A minibinder against a lettuce annexin

A lysine, long and positively charged, sits in a loop just before the last strand of this annexin from Lactuca sativa. That strand and a neighbouring patch of loop and helix formed the site for a 68-residue minibinder.

Target sequence: MINLHERHAIVAKNAIFKERGCVNYKALIEIYVGRKSSHFFLIQQAYQSKFRRHLDQDIMSIEPPHSYQKILMAFSASQMAHSADVSVHIGKCDAQRLFQTGEATSRGFKIDEGVVLEILSKRSIPQLKLTFSIYMHIYGHSYTKHFKNKCHGEFEEALRFVVKFLKNSPKYYAKVELY

Starting binder: MIRLTLEMNRKLSDADADRLIRRILRQAPSVGRSVGARIERRRRGRTLELVMNERAFEKLIAILDQND

Modelled complex:
């Protein structure tokens, strides 16, 4: 019998090492983000045990380079930074940083990848979910509103998928309003 | 003050959605007592609205995040 973590490890292996087609980065995002840290770490262990490979290293080695690799590595670090607590104050501060480096420059649409990746890597998944909900409340629209136009770069397209994925839960959608 | 609105995923059966809502509602009074403030709760079908201070919100979200 193949357990759930081993099944996800197989999905990850096949997402990376496809004989035909492109790397399935969206499946990799689901694996990295779609479960709590303890389950993610078991998937990494199953991957190493079954394939004698390291999941993060295999992703980093994918050619040609893609912005999803940077985002996946940020989430790997995020899982290590996990805390049981969330902070409304940090959520507000991070939402403001995201606004100031993007939306606040008018229609500039110039995302500071460094700021985004720093926030993604240093905050837990629950904290990130809170940040994007607070952003919507404060600024009246989702962080990725201006990512709808496909003339934006590869990083912005990947980030749009990720932010949308973070907002979707198998159990519920959560909306936070500060007043 | 924080208003937290939870809309249960449409893919859940009505029974599963109800069980999830009831589990959340069980936790709110305990969190409210721990911070010395009442969490107001209002259910409309698959939607649950909670009103609380920031400290209560942070504690409640930490508990909700522990679920698989």
């Amino acid at each position: 019998m193949i357990n759930l973590h081993e099944r996800h490890a197989i999905v990850a292996k096949n997402a990376i090492f496809k004989e035909r087609g492109c790397v399935n980065y969206k499946a990799l995002i689901e694996i990295y983000v779609g479960r709590k840290s303890s389950h993610f770490f078991l998937i990494q262990q199953a991957y190493q045990s079954k394939f004698r490979r390291h999941l993060d290293q295999d992703i980093m080695s994918i050619e040609p380079p893609h912005s999803y690799q940077k985002i996946l590595m940020a989430f790997s670090a995020s899982q290590m930074a996990h805390s049981a607590d969330v902070s409304v104050h940090i959520g507000k501060c991070d939402a403001q940083r995201l606004f100031q480096t993007g939306e606040a420059t008018s229609r500039g649409f110039k995302i500071d990848e460094g700021v985004v990746l720093e926030i993604l890597s240093k905050r837990s998944i629950p904290q990130l979910k809170l940040t994007f909900s607070i952003y919507m409340h404060i600024y009246g629209h989702s962080y990725t509103k201006h990512f709808k136009n496909k003339c934006h770069g590869e990083f912005e397209e990947a980030l749009r998928f990720v932010v949308k994925f973070l907002k979707n839960s198998p159990k519920y959608y959560a909306k936070v309003e500060l007043y | 003050m924080i208003r937290l609105t939870l809309e249960m995923n449409r893919k859940l059966s009505d029974a599963d959605a109800d069980r999830l809502i009831r589990r959340i509602l069980r936790q709110a009074p305990s969190v409210g007592r721990s911070v010395g403030a009442r969490i107001e709760r209002r259910r409309r079908g698959r939607t649950l609205e909670l009103v609380m201070n920031e400290r209560a919100f942070e504690k409640l979200i930490a508990i909700l995040d522990q679920n698989d």

All structures and effects described here came from computational prediction, not measurement. The binder's first strand paired with the target from Lys171 to Tyr179, while its second helix lay against target Val86 to Val88. Each trial altered the incumbent, the best design up to that point. Substituted residues always belong to the binder, and their contact partners to the target.

Trial 1 made p.Leu20Asp in the first helix, where leucine had rested against Lys171 and Tyr172. Predicted affinity improved over the starting design, and the variant became the incumbent. Asp20 only grazed Lys171, so the contacts explained little, although a negative charge plausibly suited the lysine's surroundings.

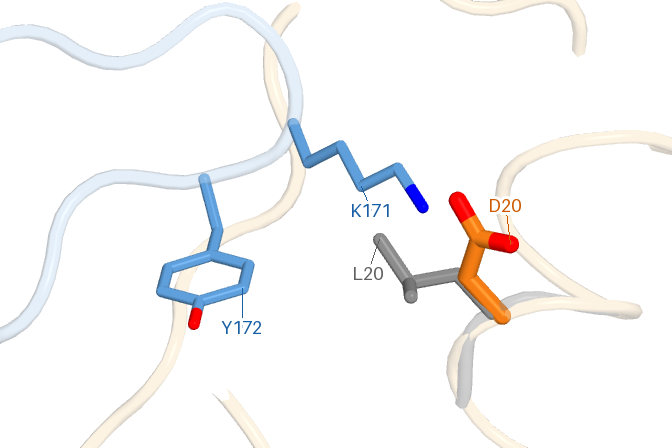
Binder p.Leu20Asp beside target Lys171 and Tyr172, with the old side chain gray, the new one orange and target residues blue. The close-ups each come from a single predicted structure, whose polar contacts are dashed; the description keeps to bonds found in a majority of the models.

Trial 2 introduced p.Glu58Trp in the second helix. The glutamate had contacted Val86, Ser87 and Val88, hydrogen bonding to the Val88 backbone. The modelled interface was much less stable, and no reliable binding arrangement emerged. The bulky indole probably could neither fit there nor replace the carboxylate as an acceptor.

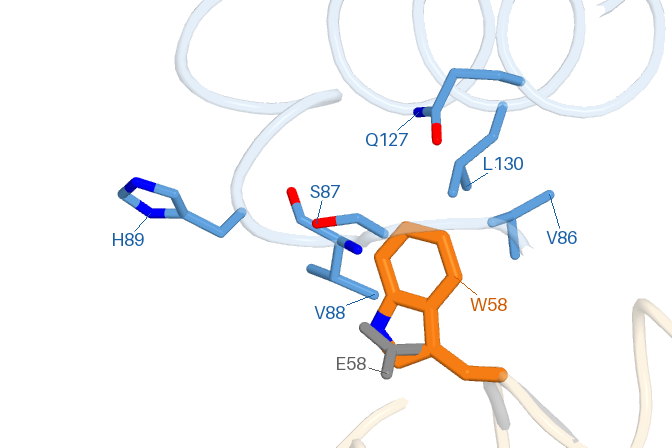
p.Glu58Trp superimposed on the earlier pose, near target Val86, Ser87 and Val88.

Trial 3 combined p.Met1Ala with p.Val51Lys. Met1 had lain against Tyr179 and paired with its backbone, while Val51, in the third strand, brushed the same tyrosine. The predicted effect on binding was strongly negative, leaving the binder's placement uncertain. Lost methionine packing or a fold disturbed by lysine could have been responsible.

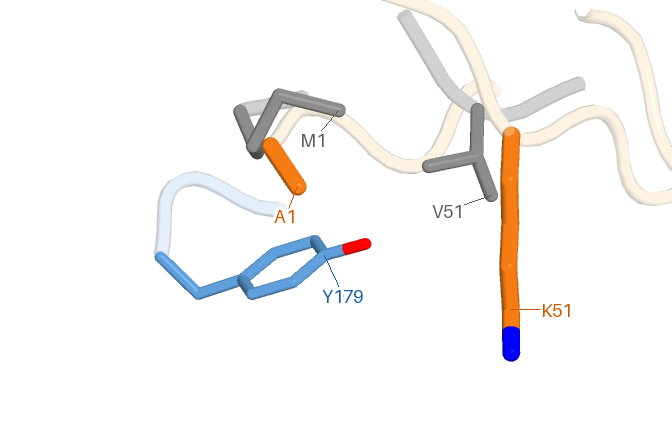
p.Met1Ala and p.Val51Lys superimposed on the earlier pose, with target Tyr179.

Trial 4 paired p.Leu6Trp with p.Ala62Pro. Leu6, in the pairing strand, had contacted Tyr172 and Ala174, and Ala62, in the second helix, had skimmed Ala84 and Asp85. Predicted affinity fell far below the incumbent's. Trp6 kept only Tyr172, Pro62 met Ala84, and binder Met8 lost Tyr172. An oversized ring and a helix-breaking proline were both plausible causes.

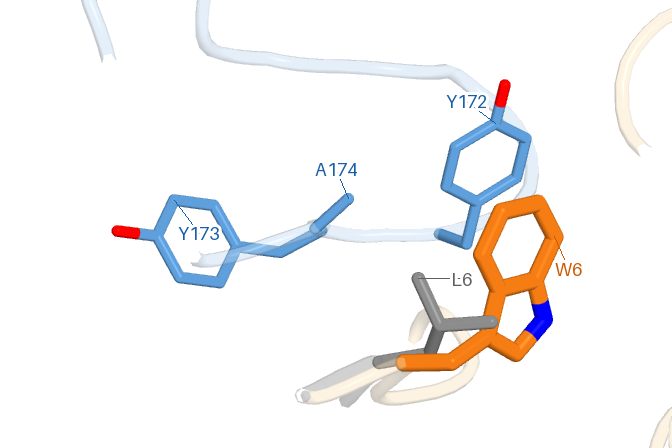
p.Leu6Trp beside target Tyr172, Tyr173 and Ala174.

Trial 5 made p.Glu54Tyr, replacing a second-helix residue that lay against Val88 and formed a salt bridge with Lys92. The computed interface was far less stable, with no dependable pose. Tyrosine removed the charge pairing and added bulk, either of which may have mattered.

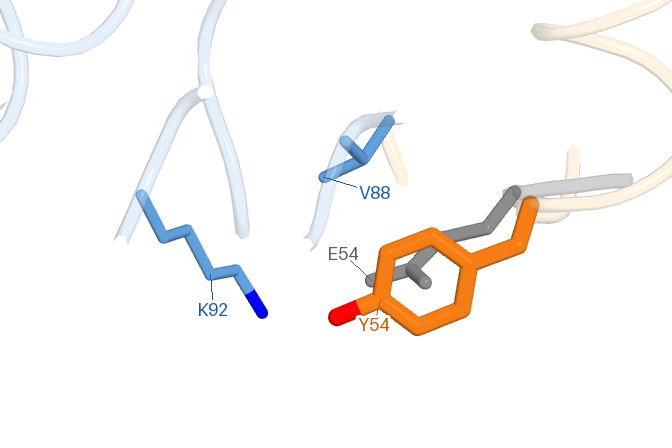
p.Glu54Tyr superimposed on the earlier pose, with target Val88 and Lys92.

Trial 6 shortened two side chains through p.Leu6Ala and p.Glu54Asp, affecting the contacts with Tyr172 and Ala174, and with Val88 and Lys92, respectively. The expected effect on binding was sharply negative, and the complex could not be modelled with confidence. Alanine may have left a cavity, or aspartate, despite keeping the charge, may have lacked reach.

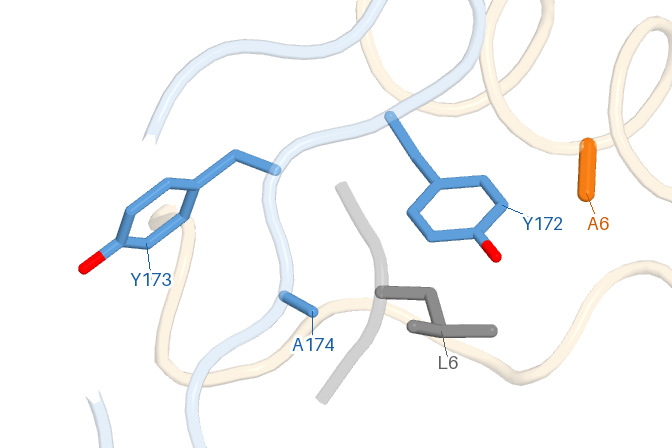
p.Leu6Ala superimposed on the earlier pose, beside target Tyr172 to Ala174.

Trial 7 joined p.Ile2Val, at a strand position touching Leu178, with p.Ala62Tyr, at the light contact with Ala84 and Asp85. Predicted affinity stayed about level, and the incumbent remained. Val2 still reached Leu178, and Tyr62 leaned on Ala84. Binder Asp20 gained a salt bridge to Lys171 while binder Asn67 lost a hydrogen bond to it, perhaps an even exchange.

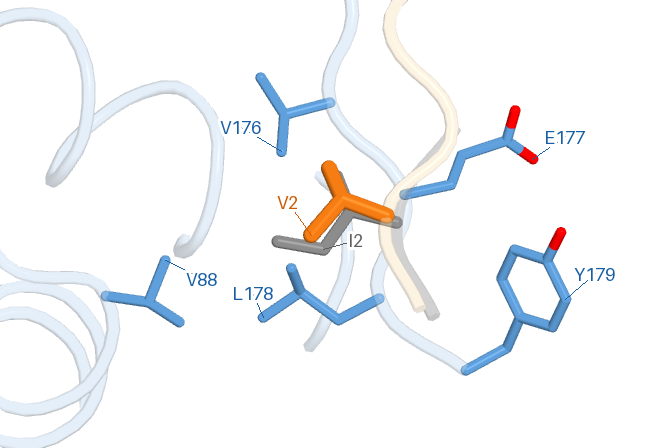
p.Ile2Val near target Val176 to Tyr179.

Trial 8 tested p.Ile2Val with p.Ala62Val, starting from the same contacts. The modelled interface was more stable, and both substitutions were carried forward. Val2 retained Leu178, and Val62 settled against both Ala84 and Asp85. Only position 62 differed from trial 7, suggesting that a compact side chain fitted this loop better than an aromatic ring.

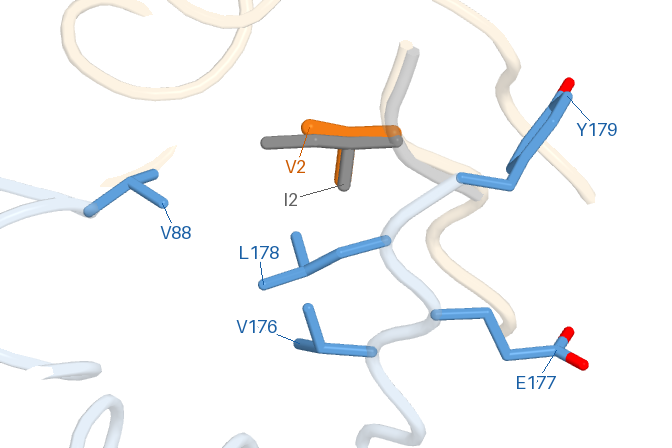
p.Ile2Val beside target Leu178 and its strand neighbours.

Trial 9 combined p.Leu4Met with p.Glu54Arg. Leu4 had lightly touched Ala174 to Val176, and Glu54 held Val88 and Lys92. The predicted effect on binding was negative. Met4 grazed Lys175 and Val176, while Arg54 kept Val88 but brought a positive charge close to Lys92. Repulsion was a likely contributor, though not isolated.

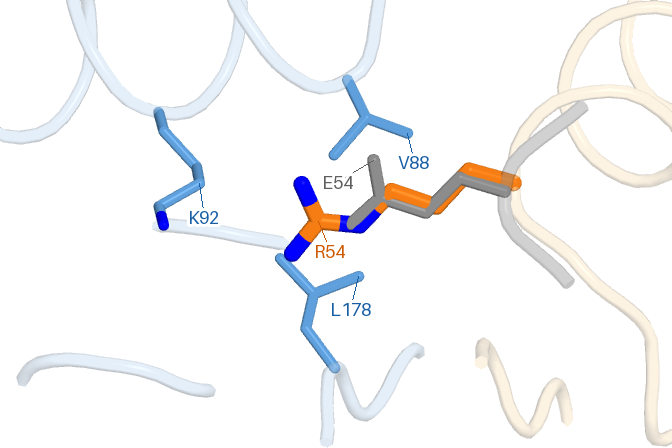
p.Glu54Arg with target Val88, Lys92 and Leu178.

Trial 10 introduced p.Val51Ile, at the faint Tyr179 contact, and p.Asp68Asn, at the terminal residue whose backbone bonded to Lys36. Computed affinity was essentially retained, and neither was adopted. Ile51 remained peripheral, whereas Asn68 moved against Ser169 to Tyr172 and formed hydrogen bonds there. The tail appeared able to trade partners with little consequence.

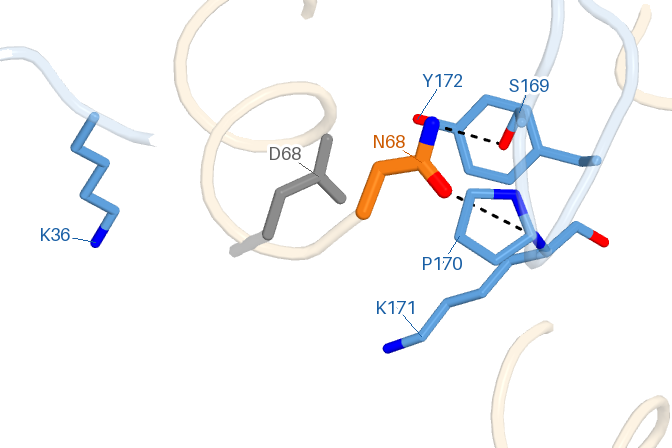
p.Asp68Asn with target Lys36 and Ser169 to Tyr172.

Trial 11 made p.Glu7Phe and p.Ile61Met. Glu7 had paired with Tyr173 through the backbone, and Ile61, in the second helix, had contacted Val86. The predicted interface was about as stable as the incumbent's, which stood. Both contacts survived, and Phe7 added packing against Tyr173 without evident benefit.

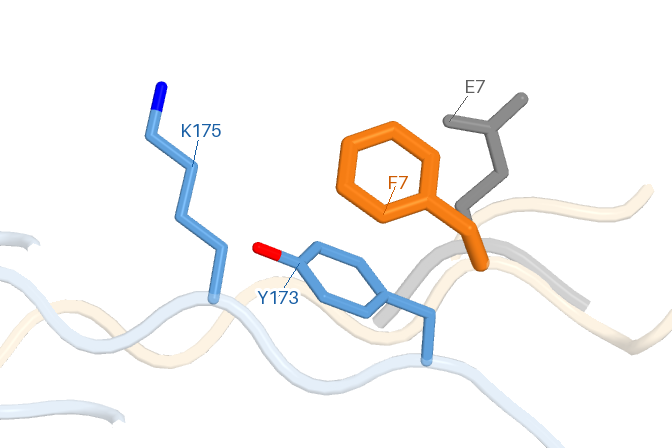
p.Glu7Phe beside target Tyr173 and Lys175.

Trial 12 paired p.Met8Phe, at a strand position touching Tyr172, with p.Arg38Pro, in a loop lacking steady target contact. The computed effect on binding was neutral, so nothing was kept. Phe8 spanned Lys171 and Tyr172, and binder Asp20 closed on Lys171. However, binder Asn9 lost its side-chain contacts with Ser169 to Lys171, possibly cancelling the gain.

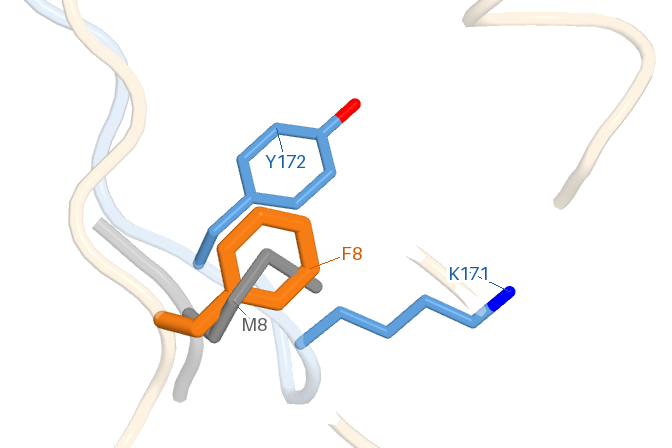
p.Met8Phe beside target Lys171 and Tyr172.

Trial 13 combined p.Met1Lys with p.Thr5Trp. Met1 had covered Tyr179, and Thr5 had paired with the Lys175 backbone. Predicted affinity diminished greatly, and no trustworthy pose was found. Losing methionine's packing, or exchanging a strand-favoring threonine for a large ring, might have unsettled the pairing.

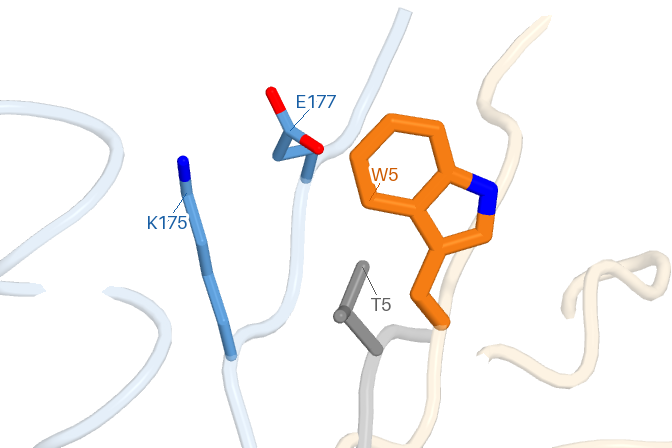
p.Thr5Trp superimposed on the earlier pose, with target Lys175 and Glu177.

Trial 14 introduced p.Val2Trp and p.Leu4Glu, where the old residues had contacted Leu178 and brushed Ala174 to Val176, respectively. The modelled interface was much less stable, its geometry unresolved. Tryptophan may have crowded the strand, or glutamate may have put a charge in hydrophobic surroundings.

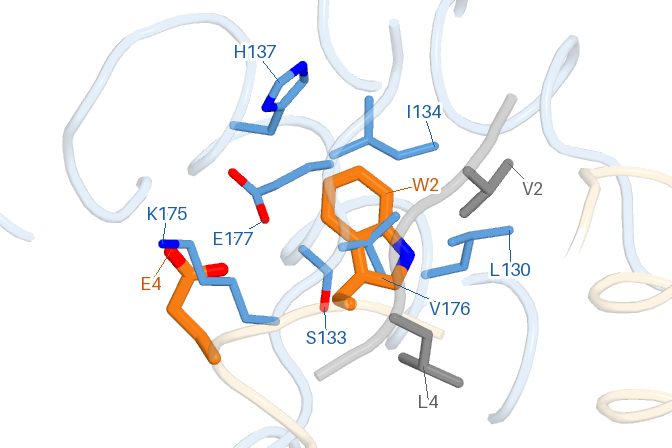
p.Val2Trp and p.Leu4Glu superimposed on the earlier pose, near target Leu130, Ile134 and Val176.

Trial 15 made p.Leu6Ile and p.Glu7Asp, at the contacts with Tyr172 and Ala174 and with the Tyr173 backbone. The predicted effect on binding was neutral, leaving the incumbent in place. Ile6 kept Tyr172 but not Ala174, Asp7 preserved the pairing, and binder Val62 lost Ala84. Since Trp6 had also lost Ala174, that contact alone was unlikely to explain trial 4.

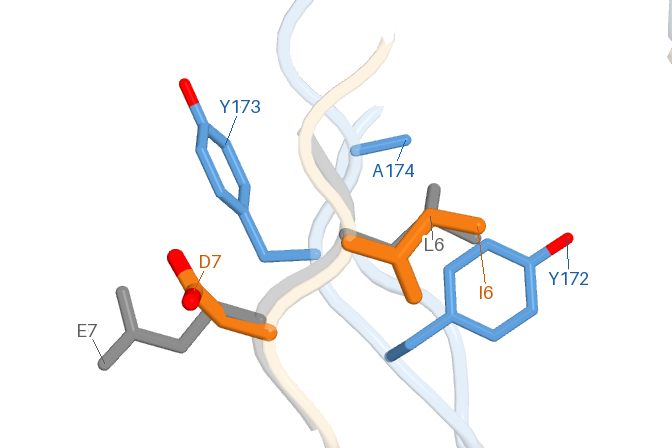
p.Leu6Ile and p.Glu7Asp beside target Tyr172 to Ala174.

Trial 16 combined p.Met1Val, opposite Tyr179, with p.Asn9Trp. Asn9, in a loop, had nestled against Pro170 and Lys171 and bonded to the Ser169 and Lys171 backbones. Expected affinity dropped far below the incumbent's, with no credible placement. Tryptophan may have been too large. All three variants lacking Met1 had fared badly, but each carried another substitution.

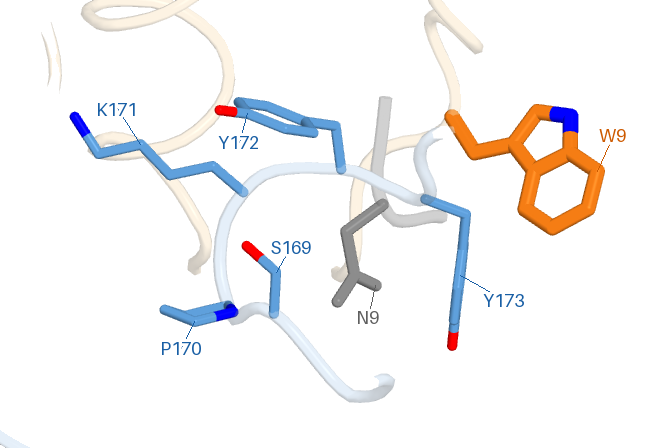
p.Asn9Trp superimposed on the earlier pose, beside target Ser169 to Tyr173.

Trial 17 paired p.Val2Ala with p.Met8Tyr, replacing residues that touched Leu178 and Tyr172, respectively. The predicted interface was more stable, and both substitutions were kept. Ala2 only skimmed Glu177 to Tyr179, while Tyr8 lay against Lys171 and Tyr172. Binder Asp20 closed on Lys171, and salt bridges appeared from binder Lys59 to Asp85 and binder Asp68 to Lys171, although binder Asn9 lost side-chain contacts. Because Phe8 had made similar contacts without gain, the hydroxyl or the smaller residue 2 may have mattered.

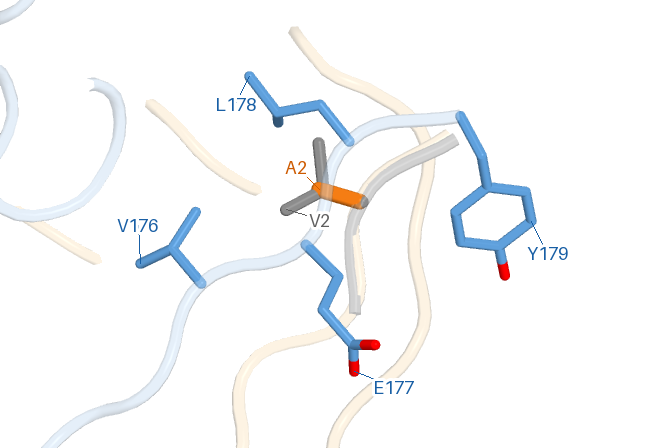
p.Val2Ala near target Val176 to Tyr179.

This design was the best overall, with a confidently modelled interface and far better predicted binding than the start. It carried p.Ile2Ala, p.Met8Tyr, p.Leu20Asp and p.Ala62Val.

Final binder: MARLTLEYNRKLSDADADRDIRRILRQAPSVGRSVGARIERRRRGRTLELVMNERAFEKLIVILDQND

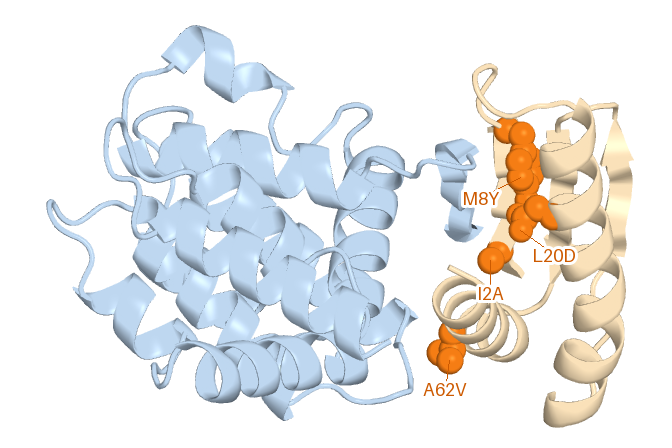
The final complex, with the target pale blue, the binder pale orange and side chains differing from the start as orange spheres.

For this target, the predictions favored a binder whose residues 1 to 9 paired along target Lys171 to Tyr179. The best design had methionine at position 1, a small side chain at 2, a medium aliphatic one at 6 and tyrosine at 8, while position 7 was permissive. An acid at position 20 suited target Lys171. In the second helix, the predictions favored glutamate at 54 for target Lys92, glutamate at 58 for the target Val88 backbone, and valine at 62 against target Ala84 and Asp85. Binder Arg3, paired with target Glu177, and binder Phe57, against target Val88, Leu130 and Val176, persisted but were never varied.

The clearest changes to avoid were aromatic replacements at 54 and 58. Tryptophan at 2, 5, 6 or 9, alanine at 6, charge at 4, arginine at 54, proline at 62 and loss of Met1 were also disfavored in the predictions, though only in paired substitutions.